The starting design was an antibody Fv modelled against sex-regulated protein janus-B of Drosophila melanogaster, with both its heavy chain (HC) and light chain (LC) on the target. All structures and outcomes here came from prediction, not from measurement.

Target: MKMFKSLRLLPHIVSPFQKCYSTDLISLVGVPRVKITKGQNRYLLVNIHTHGFTKYGRVIVRGADVDNHLAVFDSILEELEPEGICAKILGGGRILNEAENKKIKIYGTSRTFGGADHTRTRNILQAWTTYKDFKITVKQ

Starting design: VH: EVQLVESGAEVKKPGSSVKVSCKASGYTSSFSLVHWVRQAPGQGLEWMGGILPNLGTLYYAQKFQGRVTITADESTSTAYMELSSLRSEDTAVYYCARLVIEEDFDYMVWGQGTTVTVSS VL: QSALTQPASVSGSLGQSVTISCTGTSSDIGDREVFSWYQQHPGKAPNLMIYEMMRQPGVSNRFSGSKSGNTASLTISGLQAEDEADYYCSSIKYGSVLVFGGGTKLTVL

The predicted pose of the binder on its target:
Amino acid sequence: MKMFKSLRLLPHIVSPFQKCYSTDLISLVGVPRVKITKGQNRYLLVNIHTHGFTKYGRVIVRGADVDNHLAVFDSILEELEPEGICAKILGGGRILNEAENKKIKIYGTSRTFGGADHTRTRNILQAWTTYKDFKITVKQ
Amino acid sequence: EVQLVESGAEVKKPGSSVKVSCKASGYTSSFSLVHWVRQAPGQGLEWMGGILPNLGTLYYAQKFQGRVTITADESTSTAYMELSSLRSEDTAVYYCARLVIEEDFDYMVWGQGTTVTVSS
Amino acid sequence: QSALTQPASVSGSLGQSVTISCTGTSSDIGDREVFSWYQQHPGKAPNLMIYEMMRQPGVSNRFSGSKSGNTASLTISGLQAEDEADYYCSSIKYGSVLVFGGGTKLTVL
Repeated sequence: MKMFKSLRLLPHIVSPFQKCYSTDLISLVGVPRVKITKGQNRYLLVNIHTHGFTKYGRVIVRGADVDNHLAVFDSILEELEPEGICAKILGGGRILNEAENKKIKIYGTSRTFGGADHTRTRNILQAWTTYKDFKITVKQ
Repeated sequence: EVQLVESGAEVKKPGSSVKVSCKASGYTSSFSLVHWVRQAPGQGLEWMGGILPNLGTLYYAQKFQGRVTITADESTSTAYMELSSLRSEDTAVYYCARLVIEEDFDYMVWGQGTTVTVSS
Repeated sequence: QSALTQPASVSGSLGQSVTISCTGTSSDIGDREVFSWYQQHPGKAPNLMIYEMMRQPGVSNRFSGSKSGNTASLTISGLQAEDEADYYCSSIKYGSVLVFGGGTKLTVL
């Protein structure tokens, strides 16, 4: 019950199914597709869309060095709320970004949001020019 | 493969209007943002505005507000840009570009450009 | 809103690397500026090379982007003759205006 209470006490987590207030889809193209940190990340794979228009979504990767995946989700909503952008979580996991060794490992799951399709995350990261010479591996 | 074909070159007198078309061929299942960009001879790229054809949402550069009208016809997959009150400074190549937004990646397709010459 | 600032020209030798900078005039909301890079050969339409930091399909991995604060950079490694072109950066601020830099002419020596 406490886990459900946390989710219910975080309106932005419940809001992914709420209708959006804005139809301005240009805001979606301004959202960076990848934000992760160096080192250990808890990450979420997220579909973003304007409320009521889920057909026209974009998938983004968000990671941070935080204690739980809810904190990652909170930061995502804080980023998106001013733009009127909704988020639907596709799952989570972990990213180990060993930038000095040019290696990224994508693995694990989120207890709160389930497992993401890490191959999808890898493909997005492989196209991200910061990681052009990185070895990106997926476990699971 | 998506391709964009623009209407042909035009020679216009000052004070008149020009309407450039941009027809998409090939299939796209995603939403896209059509941009209109011009380039005067020897000059850089200048964004004029854009449209989300599926929804009709419009964006205009402030410089062109009031002179440019952007429309789209989804039934023919064609976008239009009309520039009114033409001046010699409007002589340029007018490009359409379509940013196709897929779930996991974005890509852009450009038209071939439409040369508009404004001379008396 | 202010234009993006690029050097007018850069040059590099075959096989070397070059970097083209693009600096905005404001850092009010730094990490929300989305930068993109376009290549244009003479008489041709521009071609999107990098959107945000995402390399476009078919674009060589010799092209990479980076961003620090209010400055984006395009790096081209292993310079080839066909890389000689004009390069434009662009940005999107707050879901609105697409702004282009003045362009950079790359000369391959």

Numbering is sequential along each chain; binder residues carry HC or LC, and all others are the target's.

The HC CDR3 loop lay against a basic patch, where HC D106 formed salt bridges with R33 and R58, and HC E103 and HC D104 with R120. Its backbone also hydrogen-bonded to R33. HC CDR1 and CDR2 covered the hydrophobic helix residues L25 and I26, while LC CDR2 ran along A127 to T129, pairing backbone with backbone.

In trial 1, LC D31L+I92N was predicted to be binding-neutral, so the starting design remained the incumbent, the best so far. LC D31 had only grazed P32, and LC I92 had grazed V29. The leucine found no steady partner and the asparagine merely brushed I26. Although the pose shifted, neither position seemed to contribute much.

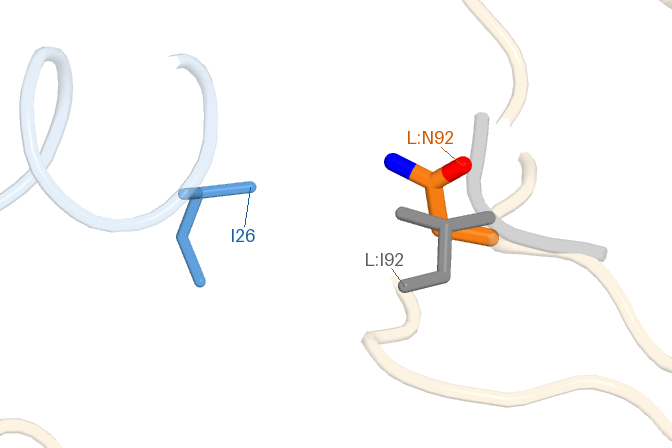
LC I92N near target I26, with the old binder laid onto the new pose, the old side chain gray, the new one orange and the target blue. Here and below, any dashes link polar atoms that lie close in one sampled model; only those that persist from model to model count as bonds in the text.

In trial 2, predicted affinity for LC Y51V+M54I fell steeply. LC Y51 had rested on V29, and LC M54 on R33, A127 and W128. The variant could not be placed reliably, leaving no new contacts to interpret. Shorter, beta-branched side chains may have fitted poorly, but neither substitution could be blamed alone.

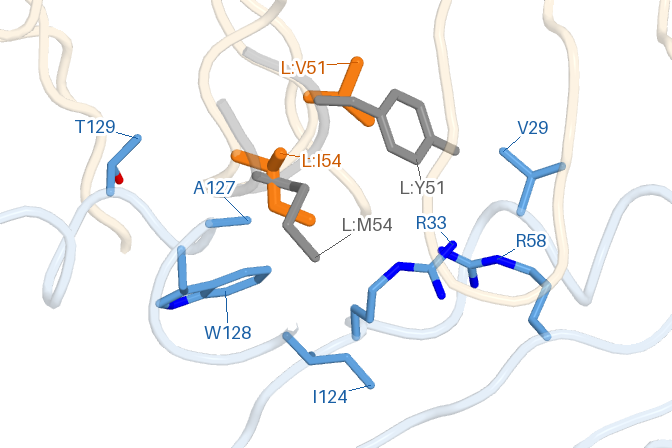
LC Y51V+M54I with target V29, R33, R58 and A127 to T129.

Trial 3 made HC L55F+E103K: modelled binding improved, and this became the incumbent. The phenylalanine kept the leucine's contact with L25 and extended to S22 and Y56. The lysine gave up the R120 salt bridge but preserved the backbone bonds to R33 and V59, packed against V59, and hydrogen-bonded to N47 and the T54 backbone. Either the broader ring or the lysine's reach could explain the gain.

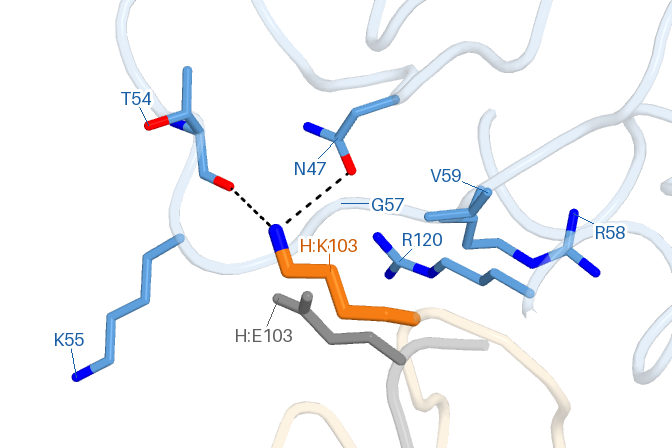
HC E103K among target N47, T54, V59 and R120.

In trial 4, HC I101V with LC D31R+E33N+M54A appeared to favor binding slightly in the model, and the set was carried forward. LC R31 formed a salt bridge with E83, an acid that the former aspartate would tend to repel. HC V101 kept R58 but let go of V29, and LC A54 retained only W128 of the methionine's partners. LC position 33 had no steady contact before or after. Better charge matching plausibly outweighed the lost packing.

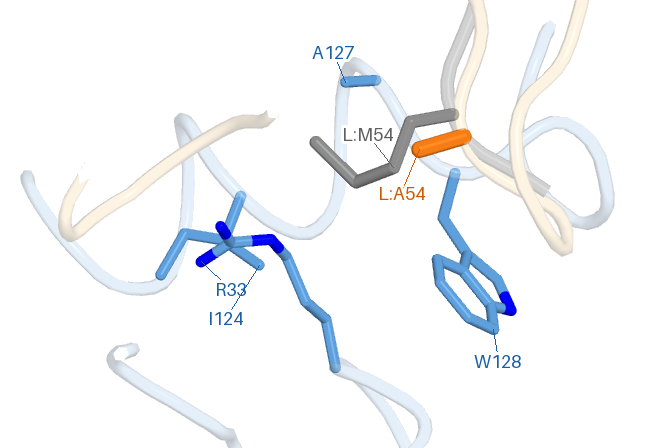
LC M54A beside target R33, I124, A127 and W128.

The trial 5 variant, HC F31M+K103G with LC R32Y+G95N, behaved as a weaker predicted binder. LC Y32 still lay against the target but lacked the arginine's salt bridges to E79 and E83. HC M31 lost L25 and V29, HC G103 bonded only through its backbone, and LC N95 lost a faint touch on I26. The missing charge pairs were a reasonable suspect, though not an isolated one.

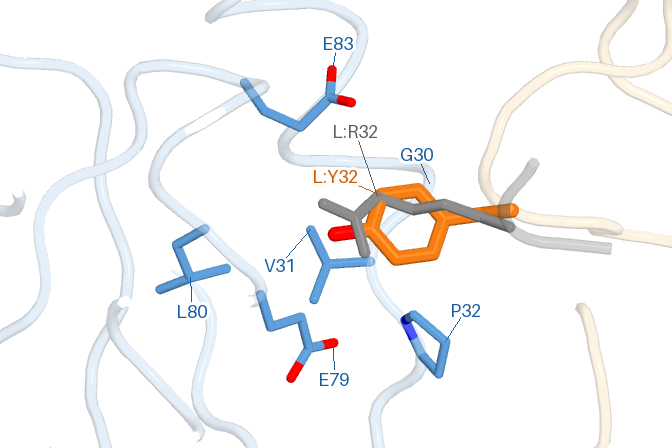
LC R32Y with target G30 to P32, E79 and E83.

For trial 6, the model suggested that LC R31N+R32H+Y51R+G95S left recognition about unchanged, and the incumbent stayed. The salt bridges to E79 and E83 disappeared, but in a shifted pose LC H32 hydrogen-bonded to K35 and LC S95 to S27. LC R51 kept the tyrosine's bond to the V29 backbone, though near the like-charged R58. The new bonds may have offset the losses.

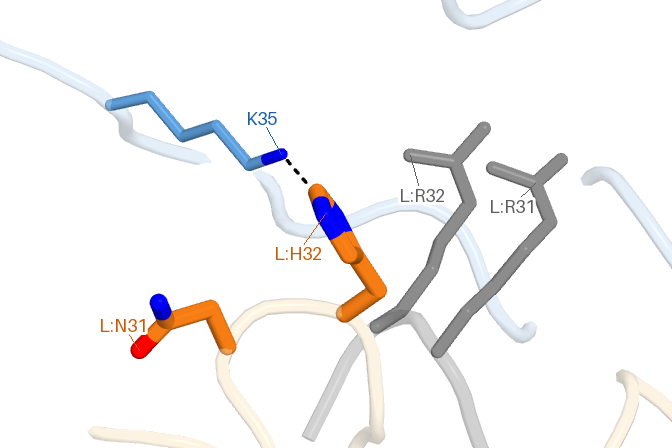
LC R31N+R32H near target K35, with the old binder laid onto the new pose.

Applied to the incumbent in trial 7, HC S29V+E102W with LC Y51W+S96L disfavored predicted binding. HC W102 lost the backbone bond to R33, and LC W51 stayed on V29 without the tyrosine's hydrogen bond. HC V29 gained packing on K55 and Y56, while LC L96 touched I26 as the serine had. The bulky indoles perhaps cost more in polar contacts than the added packing returned.

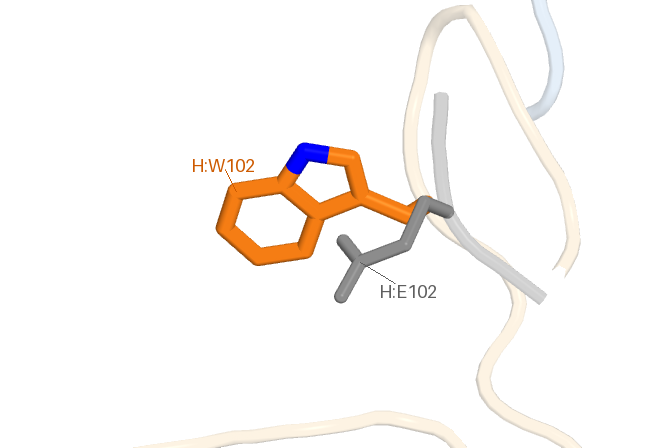
HC E102W, with no target residue close enough to be drawn.

In trial 8, predicted affinity for HC L99F+D104T went down. HC position 99 lay on V29 with either side chain. HC T104 kept the backbone bond to R33 and the packing on R120 and I124, but a neutral threonine could not form the salt bridge to R120. That charge was the likeliest loss, although contacts also changed elsewhere.

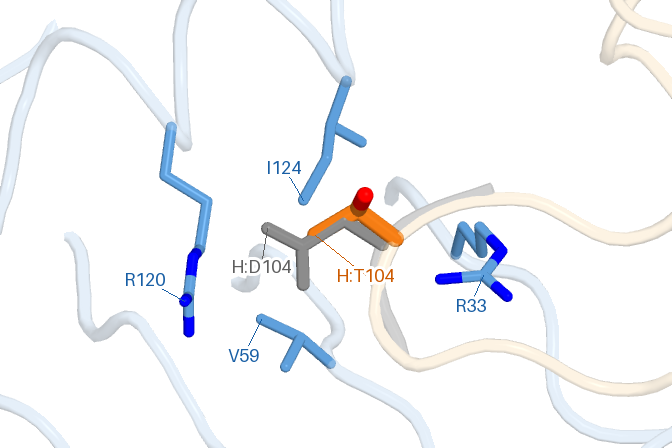
HC D104T with target R33, V59, R120 and I124.

Trial 9 combined HC K103G with LC M53N+I92L: computed binding held steady, and the incumbent was retained. Glycine lost the lysine's side-chain bonds, but its backbone still held R33 and V59 and added G57. LC N53 kept the methionine's contacts and added hydrogen bonds to T129 and T130, while LC L92 settled onto V29. The lysine thus seemed replaceable, at least with gains elsewhere.

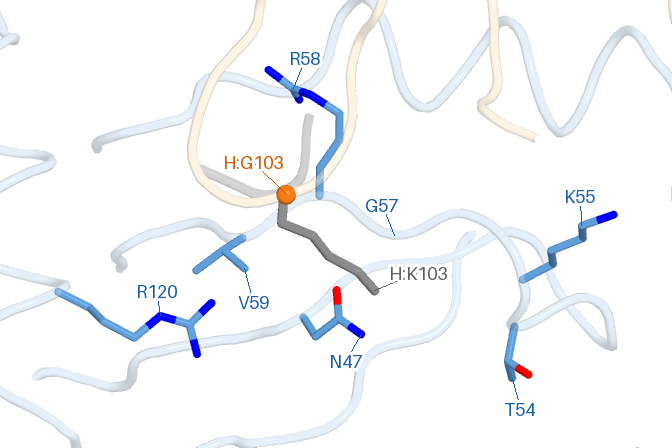
HC K103G among target N47, T54, G57 and V59.

In trial 10, HC F105H with LC Y51F+A54L appeared to disfavor binding in the model. HC H105 lost the backbone bond to R33, and LC F51, lacking a hydroxyl, lost the bond to the V29 backbone. LC L54 reached beyond W128 to R33 and A127, but any benefit from that packing apparently fell short.

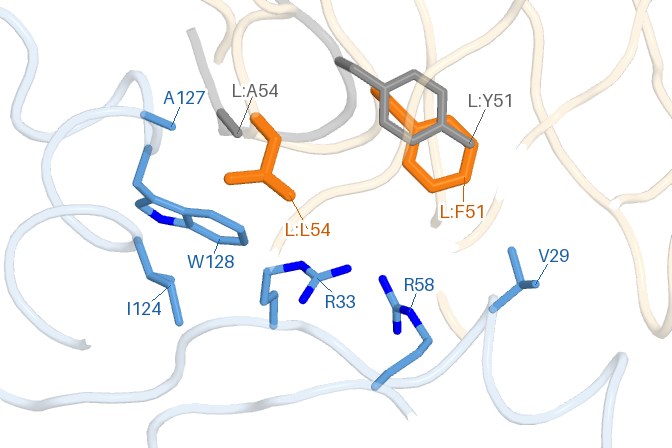
LC Y51F+A54L with target V29, R33, A127 and W128.

The trial 11 variant, HC D106Q with LC I92Y, behaved as a severely compromised binder in the prediction. HC D106 had paired with both R33 and R58, whereas glutamine offered only a hydrogen bond to R33. LC Y92 gained contacts with I26, V29 and G30, yet HC D104 lost its hold on R33 and I124. Removing an acid shared by the arginines probably did the damage, though the large tyrosine may also have disturbed the fit.

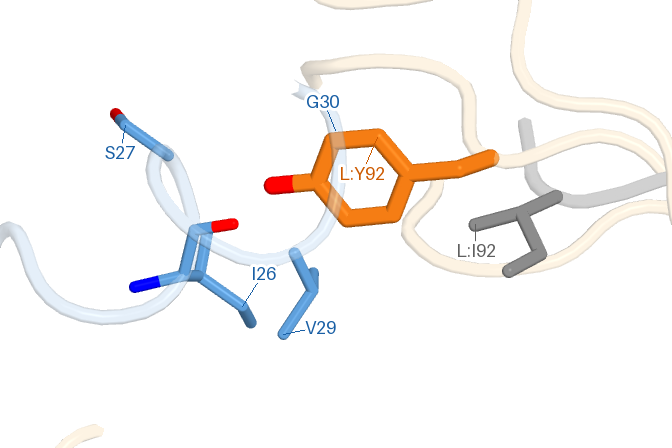
LC I92Y against target I26, S27, V29 and G30.

For trial 12, the model suggested that HC F105Y with LC A54W+S96Y hindered recognition. LC W54 spread from W128 onto R33, I124 and A127, and LC Y96 added M3 to its I26 contact. However, HC Y105 lost the backbone bond to R33. As in trial 10, a larger LC residue 54 accompanied a change at HC 105, so their effects could not be separated.

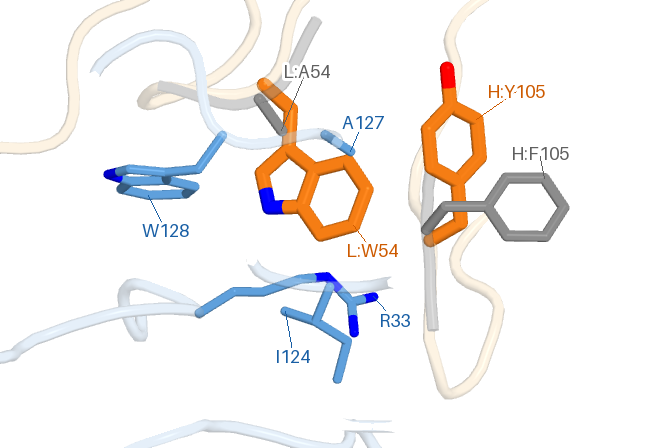
LC A54W and HC F105Y with target R33, I124, A127 and W128.

Applied to the incumbent in trial 13, HC F31L+E102Q with LC R55H slightly favored predicted binding and was kept. LC H55 preserved the backbone pairing with A127, added a hydrogen bond to T129 and packed against T129 and K132. HC Q102 maintained the backbone bond to R33, while HC L31 kept Y56 but lost L25, L28 and V29. The histidine's contacts offered the simplest explanation, without proving it.

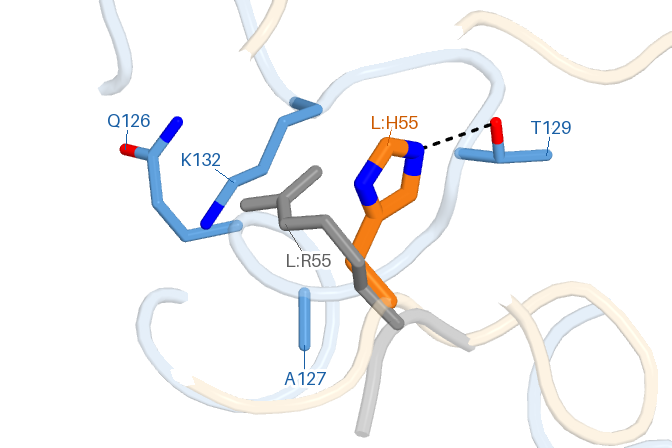
LC R55H beside target Q126, A127, T129 and K132.

In trial 14, predicted affinity for HC Y59L+V101R+D104Y with LC G95I dropped sharply. HC Y59 had engaged S22 and I26, HC V101 had lain against R58, and HC D104 had paired with R120; LC G95 had no steady partner. No dependable pose emerged. Adding an arginine and removing an acid at a basic patch plausibly spoiled the charge match.

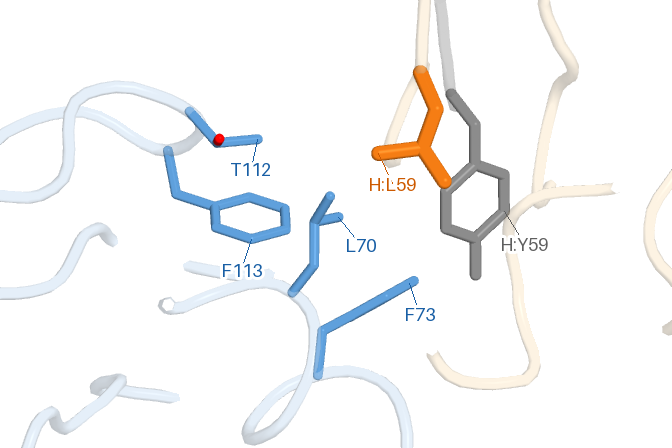
HC Y59L with target L70, F73, T112 and F113, the old binder laid onto the new pose.

The best design overall was that of trial 13, predicted to bind far better than the start. It carried HC F31L+L55F+I101V+E102Q+E103K and LC D31R+E33N+M54A+R55H.

Final design: VH: EVQLVESGAEVKKPGSSVKVSCKASGYTSSLSLVHWVRQAPGQGLEWMGGILPNFGTLYYAQKFQGRVTITADESTSTAYMELSSLRSEDTAVYYCARLVVQKDFDYMVWGQGTTVTVSS VL: QSALTQPASVSGSLGQSVTISCTGTSSDIGRRNVFSWYQQHPGKAPNLMIYEMAHQPGVSNRFSGSKSGNTASLTISGLQAEDEADYYCSSIKYGSVLVFGGGTKLTVL

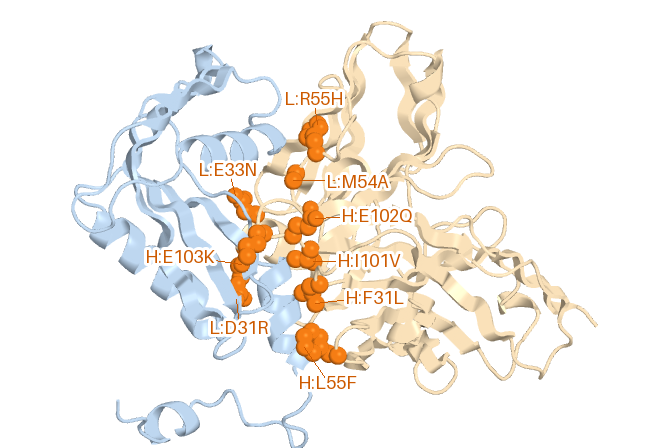
The final complex, with the target pale blue, the binder pale orange and the side chains that differ from the start as orange spheres.

Because substitutions always came in groups, the preferences at each position remained inferences. The predictions chiefly favored aspartates at HC 104 and HC 106, facing R120, R33 and R58, in a loop whose backbone bonded to R33 and V59. Around that core they favored hydrophobic cover for L25, I26 and Y56, including an aromatic residue at HC 55. They also favored LC CDR2 backbone pairing with A127 and T129, with histidine at LC 55 and nothing larger than alanine needed at LC 54. Arginines at LC 31 and LC 32 suited E83, although a shifted pose did about as well without them.

The predictions disfavored variants that neutralized either aspartate, replaced HC F105, put tryptophan at HC 102, or put valine, phenylalanine or tryptophan at LC 51. Extra bulk repeatedly failed to make up for lost salt bridges and hydrogen bonds at the target's arginines.